Student: What is the target, and where is its site?

Tutor: It is a DUF465 domain-containing protein from Alphaproteobacteria, or possibly one domain of it. The site is mostly helical, mixing charged and hydrophobic side chains.

Student: The target sequence is MSHVPHELSEALPDLASRLAERRREDPRLARLSDDYHVLNREIHRAETNVQPMEDLALEALKKKRLALLDEIRGMLAA

The starting antibody Fv is VH: EVQLQQSGAELVRAGSSVKMSCKASGYIFLVFGMNWVKQRPGQGLEWIGYINPSSGSTKYNEKFKGKTTLTVDKSSSTAYMQLRSLTSEDSAVYFCARSDIPFFGSALDYWGQGTTLTVSS VL: DIQMTQTTSSLSASLGDRVTISCRASQDISVFLNWYQQKPDGTVSLLIYYADKLHSGVPSRFSGSGSGTDYSLTISNLEQEDIATYFCQQSYSYPLTFGGGTKLEIK

Folding the sequences together gives this model.
Amino acid sequence: MSHVPHELSEALPDLASRLAERRREDPRLARLSDDYHVLNREIHRAETNVQPMEDLALEALKKKRLALLDEIRGMLAA
Amino acid sequence: EVQLQQSGAELVRAGSSVKMSCKASGYIFLVFGMNWVKQRPGQGLEWIGYINPSSGSTKYNEKFKGKTTLTVDKSSSTAYMQLRSLTSEDSAVYFCARSDIPFFGSALDYWGQGTTLTVSS
Amino acid sequence: DIQMTQTTSSLSASLGDRVTISCRASQDISVFLNWYQQKPDGTVSLLIYYADKLHSGVPSRFSGSGSGTDYSLTISNLEQEDIATYFCQQSYSYPLTFGGGTKLEIK
């Protein structure tokens, strides 16, 4: 797989440069961004059957990804 | 409600092995990491390691490598810790504790009640 | 390994007091600091994560502060149920490490 969908730059296209600047200064934002990346890779592996996962567990991970995205968006808006 | 129910107290002979369990309920087992923590009487807490239940991937405190093996049974939502080559230094209370995924040692947000291990000569 | 130091191993206070428990890391841990409460029956609970965020269900009389290497847990309006040992723990890098604990008693 050459493309991993739902990367932060795709999910927050209007805020990507602000995220890059802010994460250098805010350790919590940096941590949440890294957590998003790792979680997104886990979801991608499950969706492409590299590491299969039950539907209910995969749905729970997708909810976590959305919650992380919302938190990152909220921190950038402040 | 999140619950971590640990197996009962163990009295074992030095040199043997023991395997203790931690049964999770009230949440989706595969989407949180499971950690293990040692507490000797009157002493502080030591992190042993964690396991990602979905992948089986583990991270161990170097102090406990070779001593411990962490595993899970996905179908029963149960994590296991095996301790081998037991000595009196292994006598302690052992906790399981949940952390968020992904893969960074985040806060241990829910803890089991602890399993007391006593190692006799 | 990052060493976590709680220099006060025990302290006594009166009901209604404000108590502060200190924790120092051997290097900058960038607010990746958690606080746990262990009741006398051995039960352990998360109180504070990311230095100052209250875990769900924790009374507001608990608060955390600090940055860099120096962190503290404050209990305002001390209650009988706060009799416990309090541990700090860093989550900045592996292995996760805990402070030695501070035992709180009510006189």

Tutor: Binder residues carry HC for heavy chain or LC for light chain, numbered sequentially along each; all others are the target's. These structures and binding effects may be plausible, but they are computed, not measured. Each candidate modifies the best design so far, called the reference.

Student: Is HC F104V, in CDR-H3, predicted to be a poorer binder than the reference?

Tutor: No, an equivalent one. Both side chains only graze Arg31 and Asp35, so the ring seems to contribute little here. The reference stays.

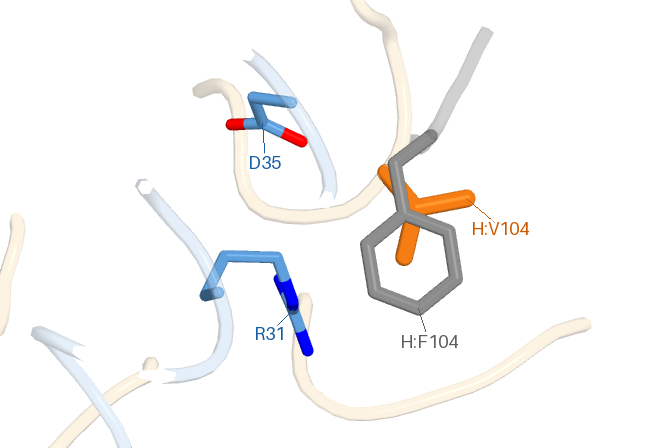
HC F104V beside Arg31 and Asp35, with the old side chain gray, the new one orange and target residues blue. These views use one predicted model apiece and draw its polar contacts as dashes; the text counts only contacts that most of the models share.

Student: How would you classify predicted binding with HC F32Y, in CDR-H1?

Tutor: Essentially unchanged. Both rings rest against Lys64. Tyrosine adds a hydrogen bond to it, without enough benefit to be kept.

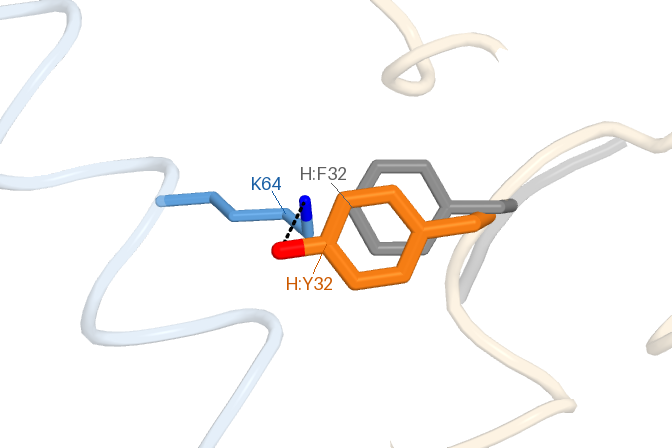
HC F32Y with Lys64.

Student: Is HC I101V, in CDR-H3, a predicted improvement?

Tutor: No, it's on par and is set aside. Either branched side chain just brushes Lys64, though HC Phe103 now packs against Leu39.

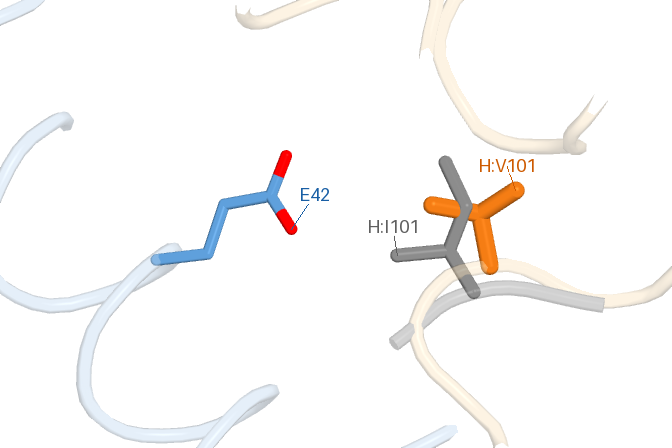
HC I101V with Glu42.

Student: Is HC G105E, in the same loop, expected to bind less well?

Tutor: No, about as well. Glycine skims Arg31, whereas glutamate sits near the similarly negative Asp35, and HC Val31 loses its backbone hydrogen bond to Lys64. Both look unfavorable yet appear tolerated. Glycine stays.

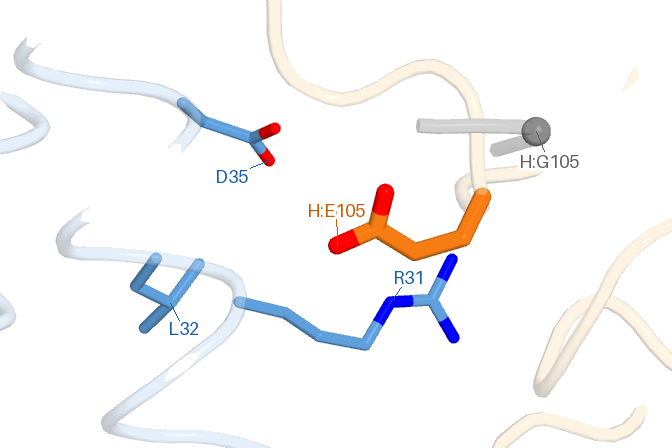
HC G105E with Arg31, Leu32 and Asp35, the old binder superimposed on the new pose.

Student: Do HC D100G, I101P and G105P, with LC Y92F in CDR-L3, bring a predicted affinity gain?

Tutor: No, they reduce predicted affinity and are dropped. HC Asp100 has a salt bridge to Lys64 that glycine cannot make, and prolines may constrain CDR-H3. LC Tyr92 has no stable contact to lose. The candidate has no reliable pose, and no single change can be blamed.

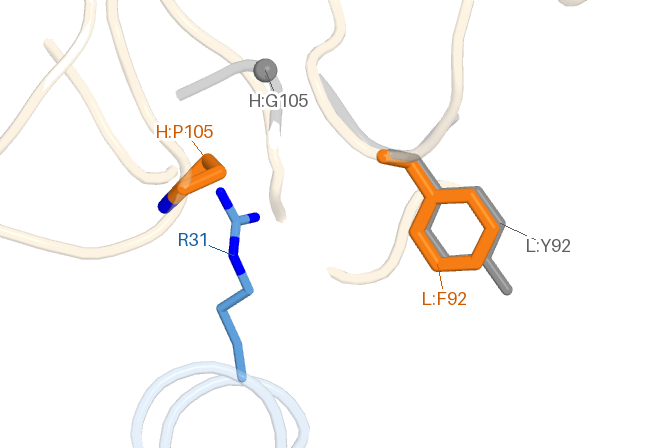
LC Y92F and HC G105P with Arg31, overlaid on the reference pose.

Student: Is HC S54N, in CDR-H2, a poorer binder in the predictions?

Tutor: No, an equivalent one, so serine stays. Its hydrogen bond to Glu42 gives way to glancing contacts with Gln51, Pro52 and Met53, while HC Ile28 leaves Leu56. That bond seems dispensable.

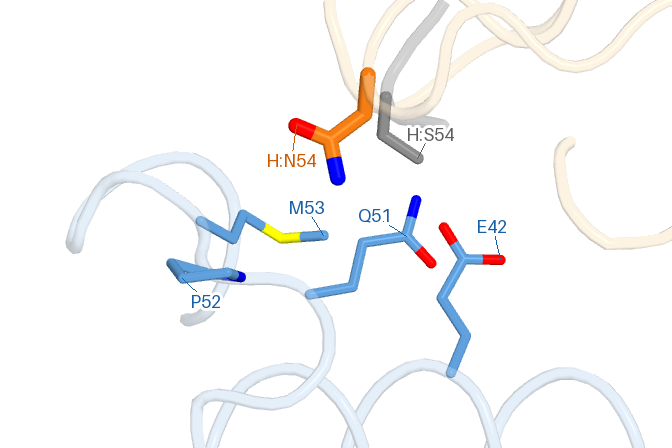
HC S54N with Glu42, Gln51, Pro52 and Met53.

Student: Is predicted binding increased, decreased or unchanged by LC S91K, in CDR-L3?

Tutor: Decreased, so it is discarded. Serine lies at the edge of Arg31, where a long, positive lysine might crowd or repel. That is inference, since the candidate's placement is uncertain.

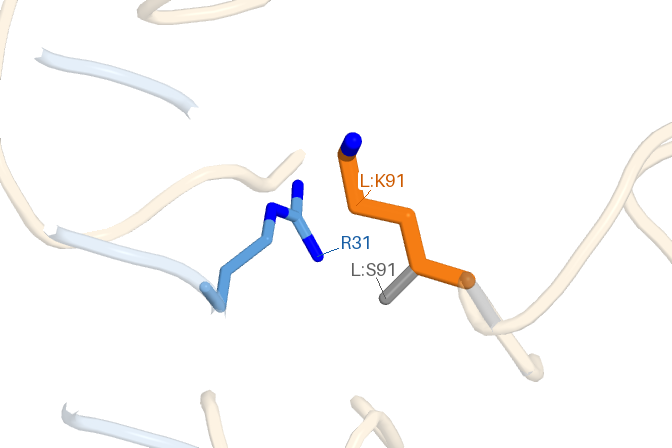
LC S91K with Arg31, overlaid on the reference pose.

Student: Does HC P102Y, in CDR-H3, improve on the reference?

Tutor: No, it's predicted to be on par and isn't adopted. Proline packs against Asp35, Val38 and Leu39. The larger tyrosine keeps the last two and swaps Asp35 for Glu42 and Leu61, apparently an even trade.

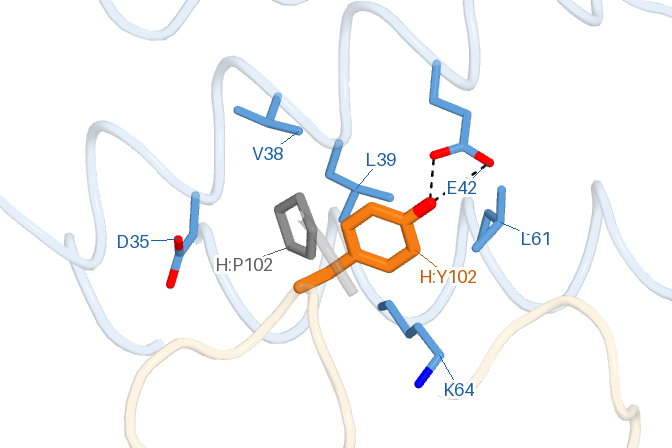
HC P102Y with Asp35, Val38, Leu39, Glu42, Leu61 and Lys64.

Student: Is LC F32M, in CDR-L1, modelled to bind less well?

Tutor: No, about as well. Phenylalanine covers Pro27 and Arg31, while flexible methionine lies against Arg28. HC Asn52 gains a hydrogen bond to Glu42 and LC Tyr92 meets Pro27, but HC Phe32 leaves Lys64 and LC Tyr50 leaves Arg28. These shifts may cancel, and the reference stands.

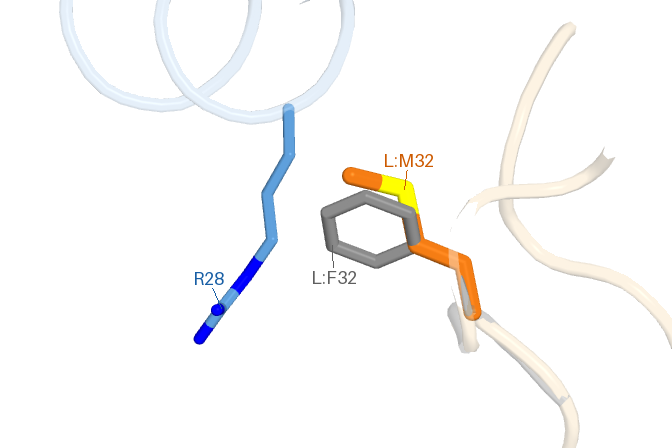
LC F32M with Arg28, the old binder superimposed on the new pose.

Student: Is HC D100G alone a gain-of-affinity change?

Tutor: No, it reduces predicted affinity and is rejected. No dependable pose emerges. Glycine leaves no side chain to engage Lys64 and may loosen the loop; either could explain the loss.

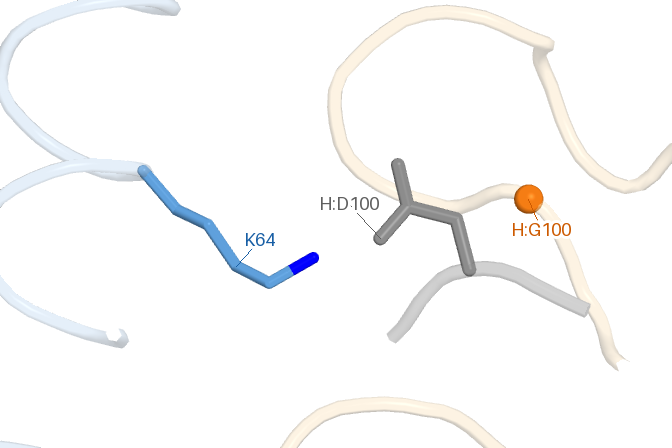
HC D100G with Lys64, overlaid on the reference pose.

Student: Is HC G105M predicted to be a poorer binder?

Tutor: No, a better one, and it becomes the reference. Methionine, like glycine, only grazes Arg31, and HC Ser54 loses its hydrogen bond to Glu42. The contacts don't explain this gain.

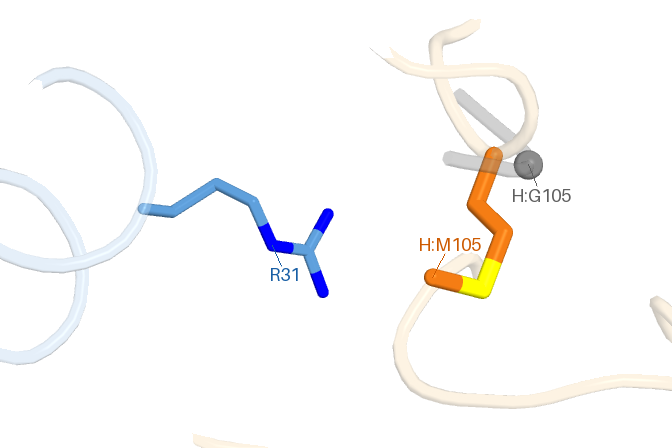
HC G105M with Arg31.

Student: How would you classify HC L30I, F32Y, S99P and M105P together?

Tutor: Predicted binding is greatly decreased, so none is kept. HC Leu30 and HC Ser99 have no stable contacts, and HC F32Y was neutral earlier. Prolines distorting CDR-H3, or losing the helpful methionine, are plausible causes, but the pose is unresolved and the effects are inseparable.

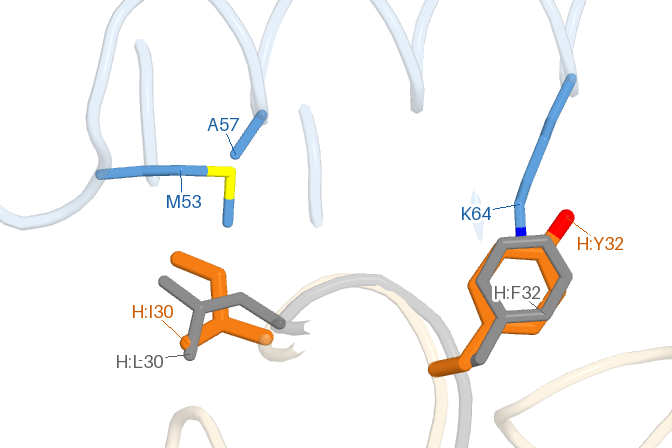
HC F32Y and L30I with Met53, Ala57 and Lys64, overlaid on the reference pose.

Student: Are HC V31Y, P102R and F103Y, with LC Y50W in CDR-L2, an improvement?

Tutor: No, a large predicted step backward, and the reference stays. HC Val31 nestles against Ala57, Ala60, Leu61 and Lys64, and LC Tyr50 against Arg28, so larger rings might not fit. HC Pro102 and HC Phe103 contribute little contact at this stage. Without a trustworthy pose, the cause remains open.

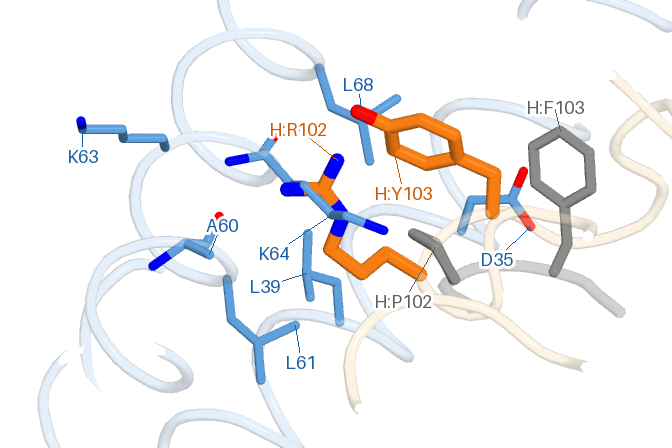
HC F103Y and P102R with Asp35, Leu39, Ala60, Leu61, Lys63, Lys64 and Leu68, overlaid on the reference pose.

Student: Is HC I101Y expected to bind less well?

Tutor: No, it is expected to bind better and becomes the reference. Isoleucine only skims Leu61 and Lys64, whereas tyrosine packs against Lys64. HC Asp100 adds a backbone hydrogen bond to that lysine, and HC Phe103 settles on Leu39 and Leu61. A broad ring may suit lysine's hydrocarbon stem better than isoleucine or valine does.

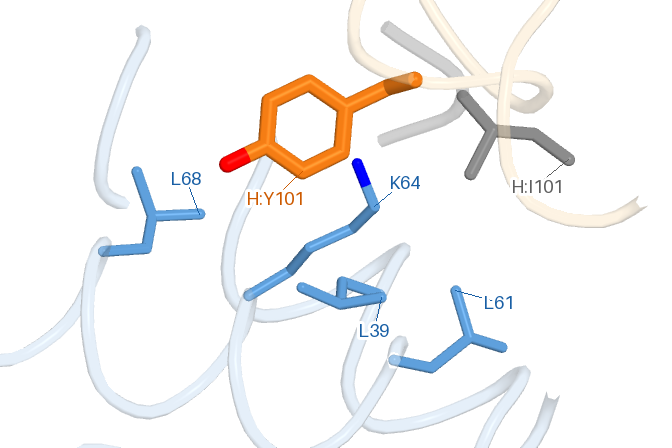
HC I101Y with Leu39, Leu61, Lys64 and Leu68.

Student: Do HC I28T and D100L, with LC K53R and S91A, raise predicted affinity?

Tutor: No, they reduce it sharply and are dropped. In the reference, HC Ile28 packs against Leu56 and Ala57, HC Asp100 pairs with Lys64, LC Lys53 pairs with Glu71 near Arg28, and LC Ser91 has a backbone hydrogen bond to Arg31. Threonine is less hydrophobic and leucine cannot form a salt bridge, but the candidate cannot be placed confidently, nor any change singled out.

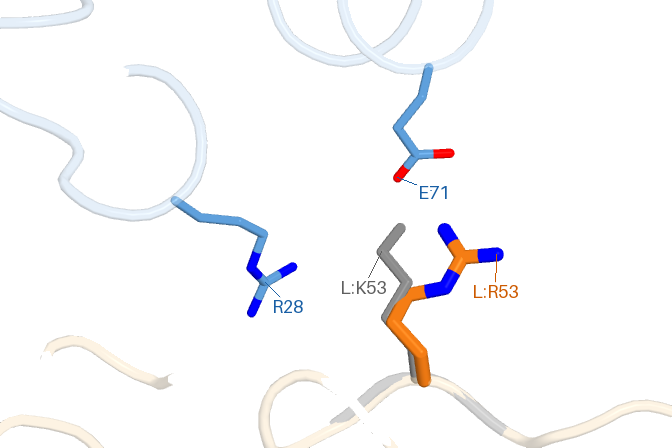
LC K53R with Arg28 and Glu71, overlaid on the reference pose.

Student: Do HC L30K and D100W, with LC S30A and Y50E, make a poorer predicted binder?

Tutor: No, a better one, and all four are kept. HC Lys30 forms a salt bridge with Glu54, where leucine had no stable contact. HC Trp100 replaces the salt bridge to Lys64 with packing and retains the backbone hydrogen bond, so a negative charge isn't essential there. LC Ala30 keeps Pro27 and adds Arg28. LC Glu50 trades tyrosine's contacts with Arg28 and Leu32 for a salt bridge to Arg28, though it nears the negative Glu71. Elsewhere, HC Phe104 gains Leu39, LC Phe32 trades Pro27 for Leu32, and HC Val31 swaps packing on Lys64 for a backbone hydrogen bond. The credit belongs to the set.

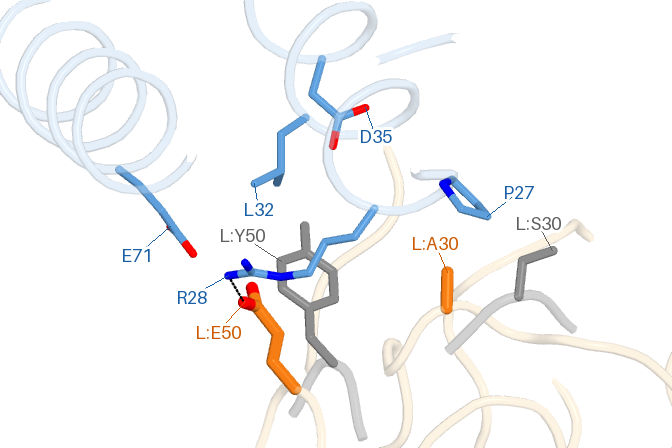
LC Y50E and S30A with Pro27, Arg28, Leu32, Asp35 and Glu71.

Student: Which design is best overall?

Tutor: That last one, carrying HC L30K, D100W, I101Y and G105M with LC S30A and Y50E. Its predicted binding is far better than the start's, with moderate confidence in the interface. Its sequence is VH: EVQLQQSGAELVRAGSSVKMSCKASGYIFKVFGMNWVKQRPGQGLEWIGYINPSSGSTKYNEKFKGKTTLTVDKSSSTAYMQLRSLTSEDSAVYFCARSWYPFFMSALDYWGQGTTLTVSS VL: DIQMTQTTSSLSASLGDRVTISCRASQDIAVFLNWYQQKPDGTVSLLIYEADKLHSGVPSRFSGSGSGTDYSLTISNLEQEDIATYFCQQSYSYPLTFGGGTKLEIK

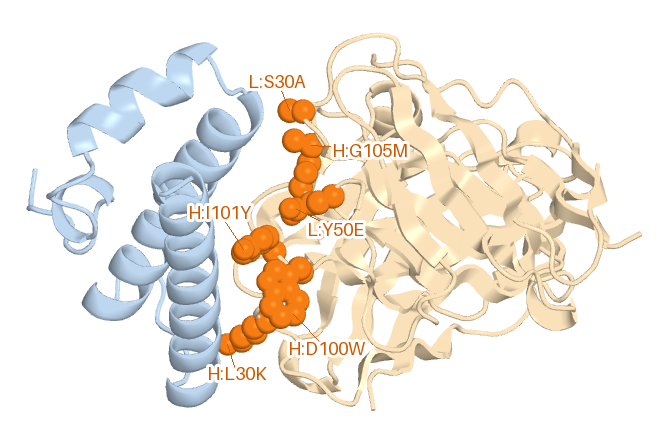
The final complex, target pale blue and binder pale orange, with changed side chains as orange spheres.

Student: What does this target want from a binder?

Tutor: The predictions favor aromatic side chains around Lys64, at HC 32, 100 and 101. They favor hydrophobic cover too: HC Ile28 and HC Val31 on the stretch from Leu56 to Leu61, and HC Phe103 and HC Phe104 around Leu39. Arg31 takes packing from HC Met105 and LC Phe32, plus backbone hydrogen bonds. Opposite charges pair HC Lys30 with Glu54, LC Glu50 with Arg28, and LC Lys53 with Glu71, although none is tested alone. Only HC G105M and I101Y show individual gains.

The predictions disfavor glycine at HC 100 and lysine at LC 91. New CDR-H3 prolines also warrant caution, though they appear only alongside other changes.